The target was a Fis family transcriptional regulator from Colwelliaceae, possibly a single domain of it.

Target sequence: MNKQDKKFEKELIKALTHCCEQFKPEVDGFEWLTHTLNFSNIQQSIRIICVFESNIQLSNAIDKDDLTRMSNALVDCLKQLGITIKKPTQHIIFDSEENCDASHQGNWQQRLSEQYS

Starting antibody Fv, with each chain numbered sequentially: VH: EVKLVESGEGLVKPGGSLKLSCAASGFTFSLYTMSWVRQTPEKRLDWVAYIRTSGIFKYYADTVKGRFTISRDNARNTLYLQMSSLKSEDTAMYYCTRLEYFSIYLVMDVWGTGTTVTVSS VL: DIVMTQSQKFMSTSVGDRVSVTCKASQNIADNLAWYQQKSGQSPKVVIYSASTRYSGVPDRFTGSGSGTDFTLTISNVQSEDLAEYFCHQTYNTLWTFGGGTKLEIK

The two are predicted to dock like this:
Amino acid sequence: MNKQDKKFEKELIKALTHCCEQFKPEVDGFEWLTHTLNFSNIQQSIRIICVFESNIQLSNAIDKDDLTRMSNALVDCLKQLGITIKKPTQHIIFDSEENCDASHQGNWQQRLSEQYS
Amino acid sequence: EVKLVESGEGLVKPGGSLKLSCAASGFTFSLYTMSWVRQTPEKRLDWVAYIRTSGIFKYYADTVKGRFTISRDNARNTLYLQMSSLKSEDTAMYYCTRLEYFSIYLVMDVWGTGTTVTVSS
Amino acid sequence: DIVMTQSQKFMSTSVGDRVSVTCKASQNIADNLAWYQQKSGQSPKVVIYSASTRYSGVPDRFTGSGSGTDFTLTISNVQSEDLAEYFCHQTYNTLWTFGGGTKLEIK
């Protein structure tokens, strides 16, 4: 990873952290988010994984249109970094600790590599 | 100022019970996963339990499973550890910790000052 | 359970030296490793997470390295305030474990 890629990812993490801190008090059950990307094609490869504590909280967030609001905020956040997302459903992903516990014994590194890389 | 203060220290006989509390201040307690970590007289650190934000999902070290219960009261900003069937090997300084996510990594970024539990006949 | 081994229980060094504390996992944990520093009479504090990322406010002389099973905390230009015990900690799954600790003495 070259020097410009490291600088860009630092700015990306900073922007996503700001979004994360806005979501935590506003979206019940939301806990954290992370990203994956391939620097050879950032626009097509970037994914933001938003993690809820439980599946019931995630289901409630769907019923309240919270996921749409989070997706819109993240798309705007990425746009400010020069990343344009045309199909948000391919890039903004919602998951849970409950799913990770059941499938991967809480190991997010394994879950991310197997399902979202 | 983010602060965690444990209480409930005690000297207990084997088989006894004790409840520890941890008072949190300076942050929104209900947004954070919390844990208990203990330090034995030999200075070894043992993770004991952690509890997610809602209090529904709880995880225990095998050595305490079935004997200890972690719980939280988000309205009172307090974490608890109910200990039962205590053994001499439970003798330790018990720390309350706050967990923060940095990407996929859970980090114990705030530690309390600790409270002492002694189990001896 | 994933066993974390710190084979050196005690290490001596001098101010200005470079010292390395090692930690070995009983299975591959990728980079799910943190280092904690505990000074006498104090609670532990995180120094490194994700094997190599310094926690906020930690001096540049602290560096973490390794992945998989073998991990190292390196302190360059050791200072007297670095006198402490250092613990590695894994969060690979829901059953967390610590290494046995390495006490650093400054002679």

All the structures and binding effects that follow came from computation rather than experiment.

## Variant 1: VH S54E/Y59T/Y101D

In the starting design, our parent, VH S54 hydrogen-bonded to target E53 and VH Y59 to target D101. VH Y101 lay against target W32 and hydrogen-bonded to E97. With all three replaced, predicted binding was far weaker, and no reliable pose emerged. Adding carboxylates beside an acidic patch probably caused repulsion, though the mutations were not tested separately.

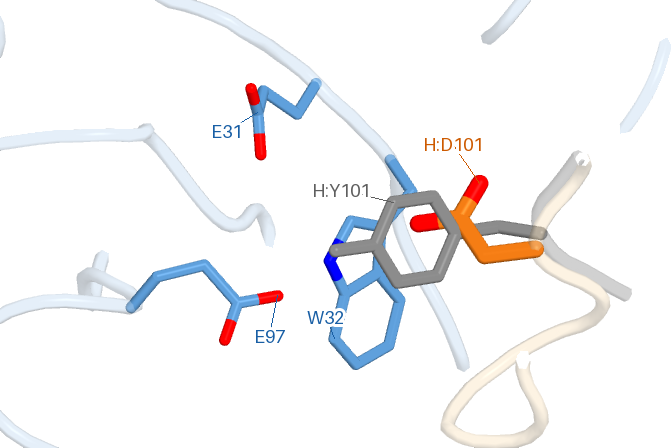
VH Y101D laid onto the parent's pose, with the old side chain gray, the new one orange, and target E31, W32 and E97 blue. Here and below, any dashes link polar atoms that lie close in one sampled model; only those that persist from model to model count as bonds in the text.

## Variant 2: VH S103D

S103, in CDR-H3, hydrogen-bonded to T34 on a target strand. Swapping in aspartate left the modelled interface about as good as before. D103 kept that bond, suggesting either side chain could serve here, and VH Y105 gained one to target Q109. The parent stayed.

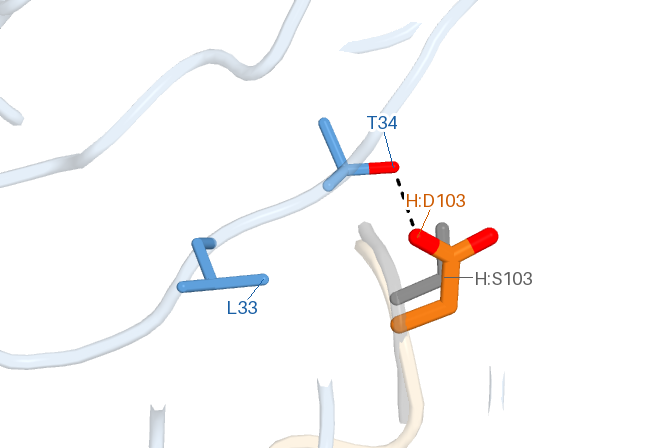
VH S103D beside target L33 and T34.

## Variant 3: VH F102Y/S103D, VL T91D

Here the same mutation at T34's partner was joined by two at residues without steady target contacts. The modelled interface improved, and this became the parent. D103 still bonded to T34, while Y102 and VL D91 made no steady contact. VL A30 now met target Q109, and an unfavorable approach between VH E100 and target E21 disappeared. Since S103D alone had been neutral, the gain presumably needed at least one of its companions.

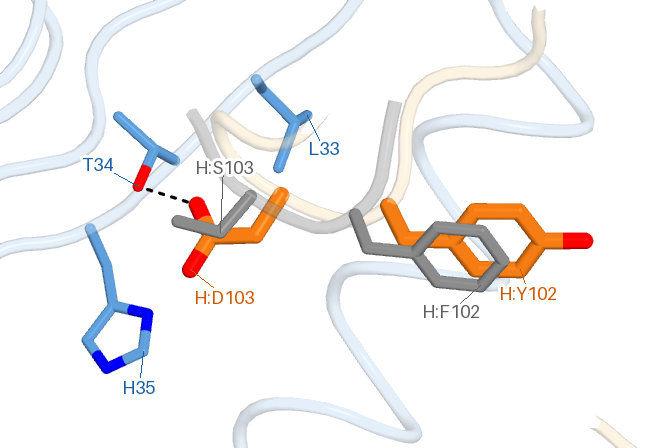
VH S103D and F102Y near target L33, T34 and H35.

## Variant 4: VH L31R/Y59D, VL D31Y

VH L31 rested against target K24 and P25, VH Y59 bonded to target D101, and VL D31 bonded to target Q109. The modelled interface deteriorated sharply, leaving no trustworthy pose. Arginine near a lysine and aspartate near another aspartate may both have been repelled.

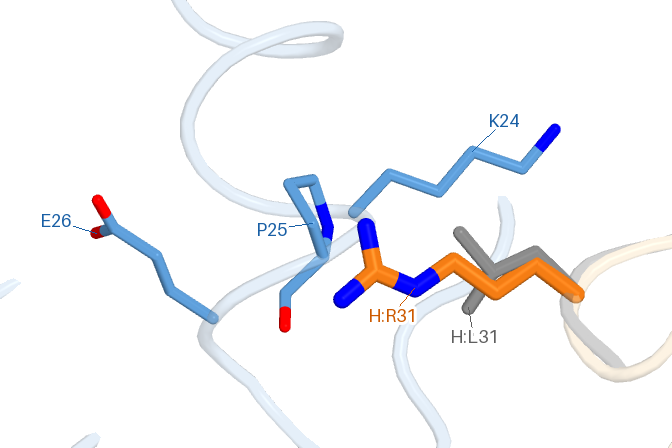
VH L31R laid onto the parent's pose, near target K24, P25 and E26.

## Variant 5: VH S54L/E100D, VL T94N

VH S54 supplied hydrogen bonds to target E53, VH E100 formed a salt bridge with target K24, and VL T94 only grazed the target. Predicted binding became much weaker. The placement was too uncertain to read contacts, but leucine lacks serine's hydroxyl, and the shorter aspartate may have fallen short of K24.

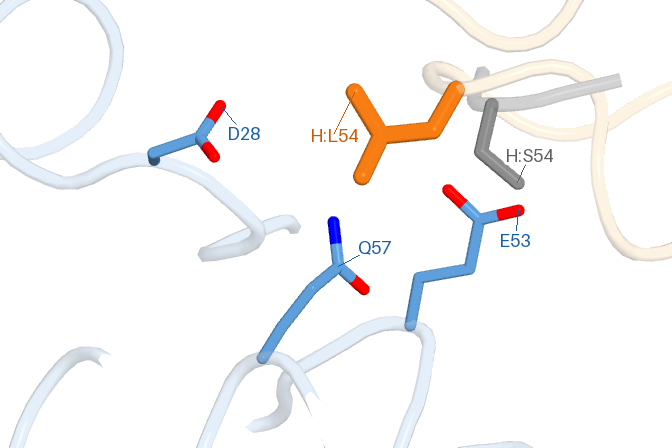
VH S54L with target D28, E53 and Q57.

## Variant 6: VH K58T

K58 sat in CDR-H2 without a steady target contact. Predicted binding was essentially unchanged. Threonine made no such contact either, which probably explained the indifference, and the parent kept its lysine.

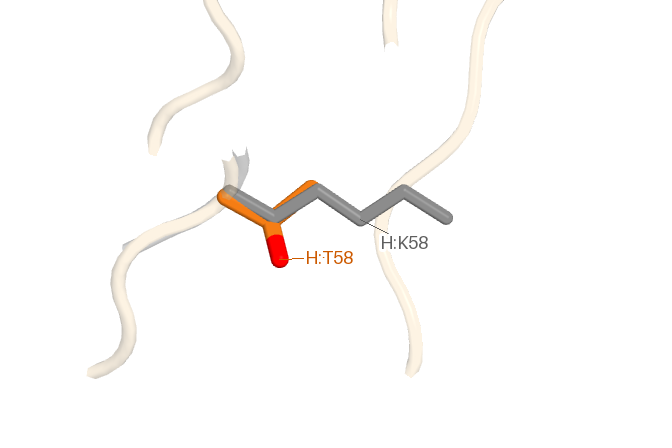
VH K58T, with no target residue close enough to draw.

## Variant 7: VH L31F/F57E, VL T94I

VH L31 touched target K24 and P25, the VH F57 ring lay against target E53, S54 and E98, and VL T94 brushed D101, Q105 and G106. A large deterioration of the modelled interface followed, with no dependable pose. Trading a ring for a negative charge among glutamates was a plausible cause, though the other mutations could have contributed.

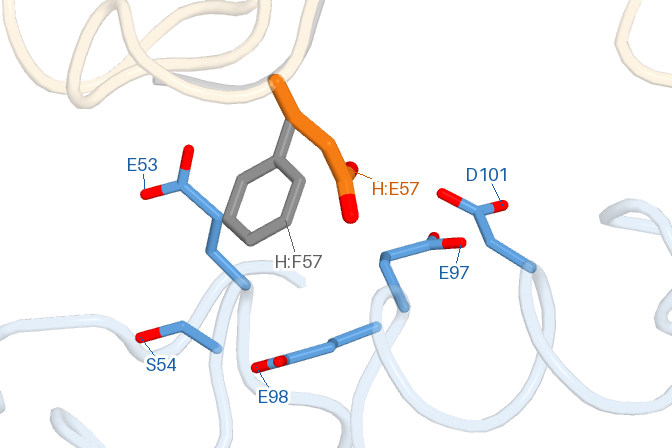
VH F57E laid onto the parent's pose, among target E53, S54, E97, E98 and D101.

## Variant 8: VH T33L/M108F, VL D31E

VH T33 skimmed target E31, VH M108 had no steady contact, and VL D31 bonded to target Q109. Predicted binding was stronger, so all three mutations were carried forward. Yet VH L33 still only skimmed E31, and neither F108 nor VL E31 held a steady contact. Some interactions even vanished, including the salt bridge from VH R52 to target D101. The contacts did not explain this gain.

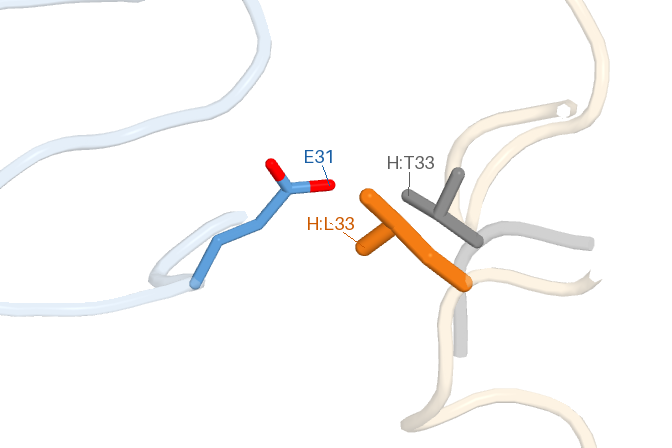
VH T33L next to target E31.

## Variant 9: VL W96F

W96, in CDR-L3, had no steady contact with the target. With phenylalanine there, the modelled interface improved, giving us a new parent. F96 made no steady contact either, but the heavy chain's contacts shifted. VH R52 settled against target E31, T53 gained a backbone hydrogen bond to it, and Y102 reached target T17. Meanwhile T53 lost its bond to target E53, and VH F57 and Y59 lost some packing. The smaller ring may have let neighboring loops seat differently.

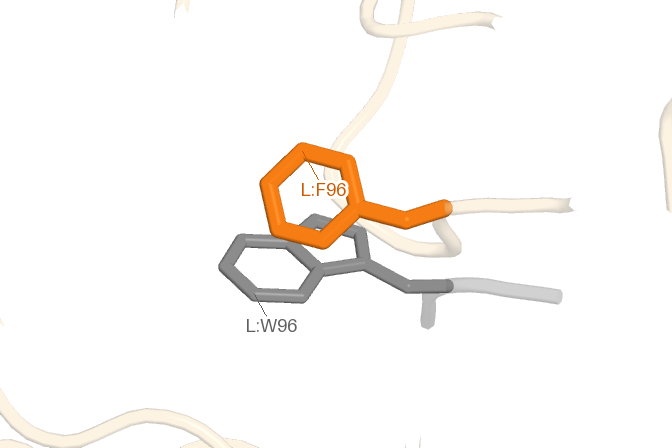
VL W96F, with no target residue within drawing range.

## Variant 10: VH Y32H/L33V/Y101I

VH Y32 lightly touched target E21 and K24, L33 grazed target E31, and Y101 leaned on target W32. Predicted binding came out far weaker. Contacts changed little: H32 still brushed K24, V33 brushed E31, and I101 met W32. They offered no clear explanation, although smaller side chains may have filled the space less well.

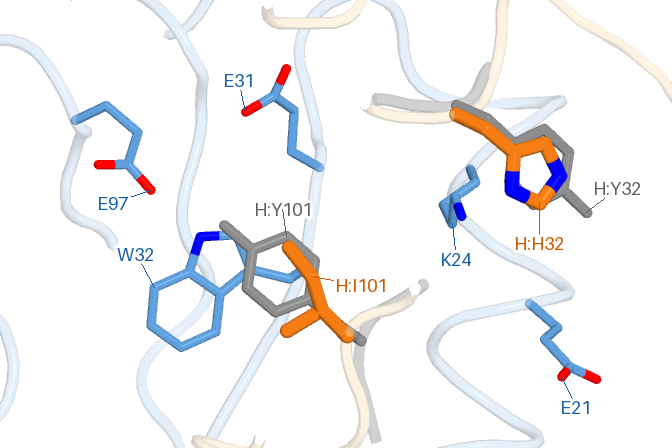
VH Y101I and Y32H with target E21, K24, E31, W32 and E97.

## Variant 11: VH D103S

By now D103 nestled against target I13 and T34 and hydrogen-bonded to T34 and H35. Restoring serine made the modelled interface deteriorate greatly. S103 kept only the T34 bond. Despite new contacts from VH Y101 and I104, the design lost VH Y102's contact with target T17 and a salt bridge that VL E31 had acquired with target K6. The two residues had been interchangeable in variant 2, so aspartate's value apparently depended on the surrounding mutations, perhaps because it could now reach H35.

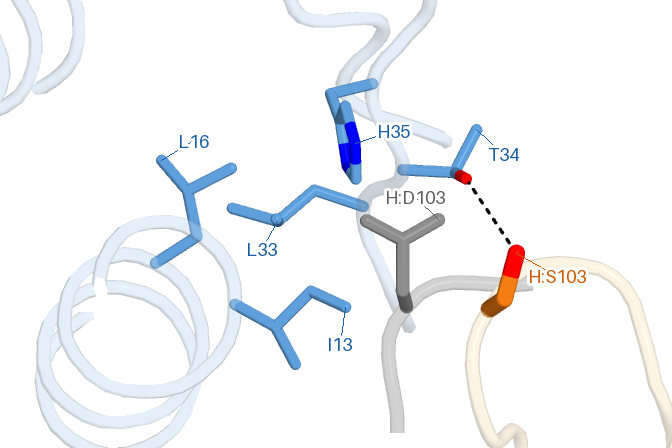
VH D103S with target I13, L16, L33, T34 and H35.

## Variant 12: VH R52Y/I104Q, VL N32M

VH R52 formed salt bridges with target E31 and E97, VH I104 sat against target W32, and VL N32 bonded to target Q109. Much weaker binding was predicted, without a settled pose. Each mutation removed suitable chemistry, namely a positive charge, a hydrophobic partner or an amide, so the loss may have been shared.

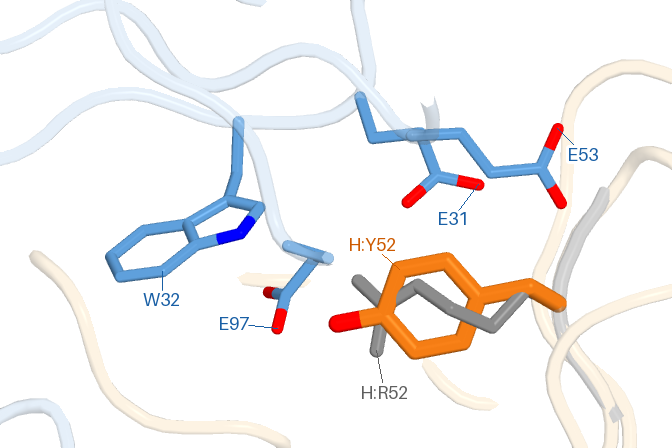
VH R52Y laid onto the parent's pose, near target E31, W32, E53 and E97.

## Variant 13: VH T53S, VL E31N/N93D

VH T53 both touched and hydrogen-bonded to target E31, VL E31 paired with target K6, and VL N93 had no steady contact. The modelled interface deteriorated badly. S53 bonded to target E53 instead, N31 merely brushed Q109, and D93 found no steady partner. Contacts gained elsewhere apparently could not offset the looser hold on target E31 and the lost salt bridge.

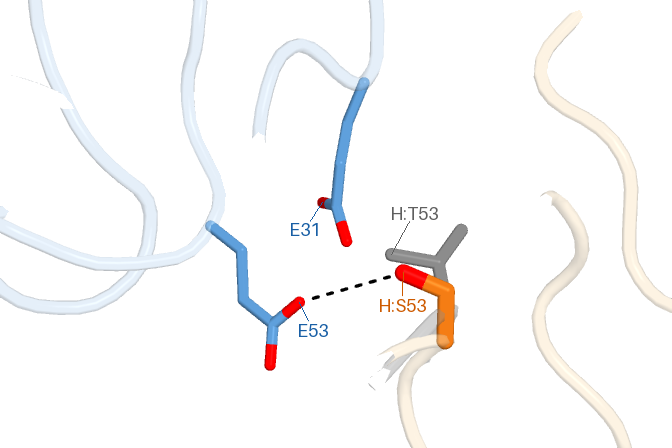
VH T53S with target E31 and E53.

## Variant 14: VH R52E/F57N, VL Y92F

VH R52 bridged target E31 and E97, VH F57 lay against target E53, and VL Y92 against Q109. Predicted binding was far weaker. The antibody took a different pose, with E52 and N57 lacking steady contacts and F92 just grazing target K6. Reversing a charge that faced glutamates likely helped dislodge it.

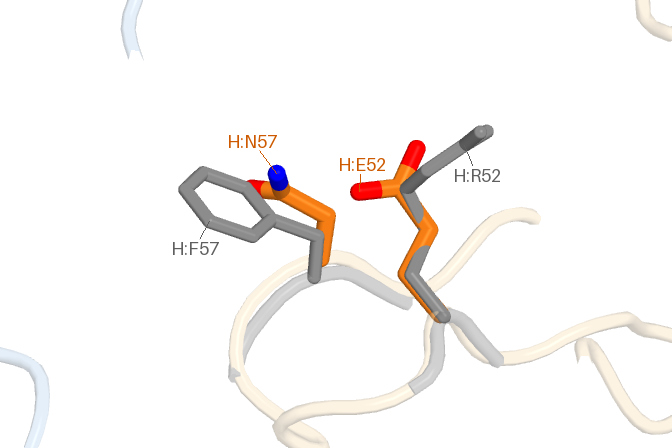
VH R52E and F57N, with the parent laid onto the new pose and no target residue near enough to draw.

## Variant 15: VH L31T/L33F/Y105H

VH L31 rested on target K24 and P25, while L33 and Y105 made glancing contact with target E31 and I13, respectively. The modelled interface deteriorated steeply, and its pose became uncertain. Threonine may have offered too little nonpolar surface, or phenylalanine too much bulk.

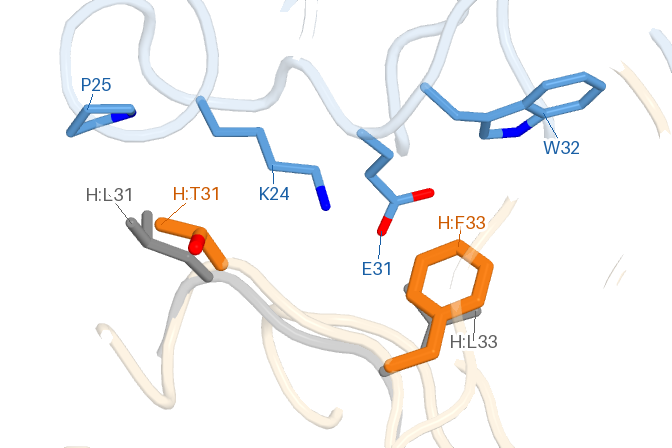
VH L31T and L33F near target K24, P25, E31 and W32.

## What the predictions favored

The best design was variant 9, carrying VH T33L/F102Y/S103D/M108F and VL D31E/T91D/W96F. Its interface was confidently modelled, and its predicted binding was far stronger than at the start.

Final sequence: VH: EVKLVESGEGLVKPGGSLKLSCAASGFTFSLYLMSWVRQTPEKRLDWVAYIRTSGIFKYYADTVKGRFTISRDNARNTLYLQMSSLKSEDTAMYYCTRLEYYDIYLVFDVWGTGTTVTVSS VL: DIVMTQSQKFMSTSVGDRVSVTCKASQNIAENLAWYQQKSGQSPKVVIYSASTRYSGVPDRFTGSGSGTDFTLTISNVQSEDLAEYFCHQDYNTLFTFGGGTKLEIK

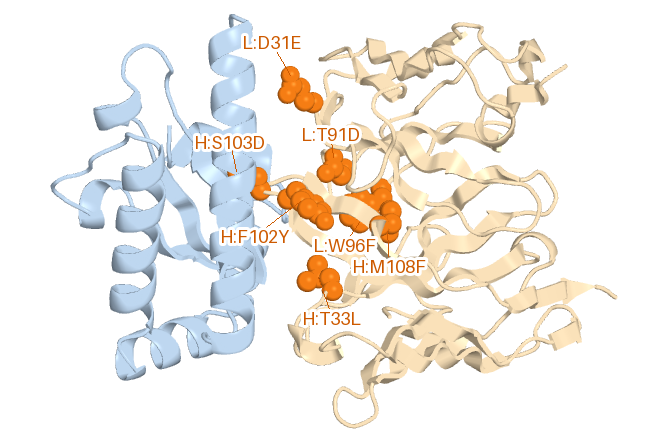
The final complex, target pale blue and antibody pale orange, with side chains that differ from the start as orange spheres.

For the target's acidic patch of E31, E53, E97 and D101, the predictions favored a positive charge at VH R52, hydroxyls at VH T53, S54 and Y59, and a ring at VH F57. Along the strand, they favored hydrophobic VH Y101 and I104 against target W32, and aspartate at VH 103 facing T34 and H35.

On the helices, target K24 and K6 paired with glutamates at VH 100 and VL 31. VH L31 and Y102 supplied packing, VL N32 and Y92 engaged target Q109, and VL S52 bonded to target K10. Away from direct contact, phenylalanine was preferred to tryptophan at VL 96.

The predictions argued against adding negative charge opposite the acidic patch, removing VH R52, or stripping away hydroxyls and rings that met the target. Most of those lessons came from combined mutations and remained inferences; only VL F96 and, in the later background, VH D103 showed their benefit in isolation.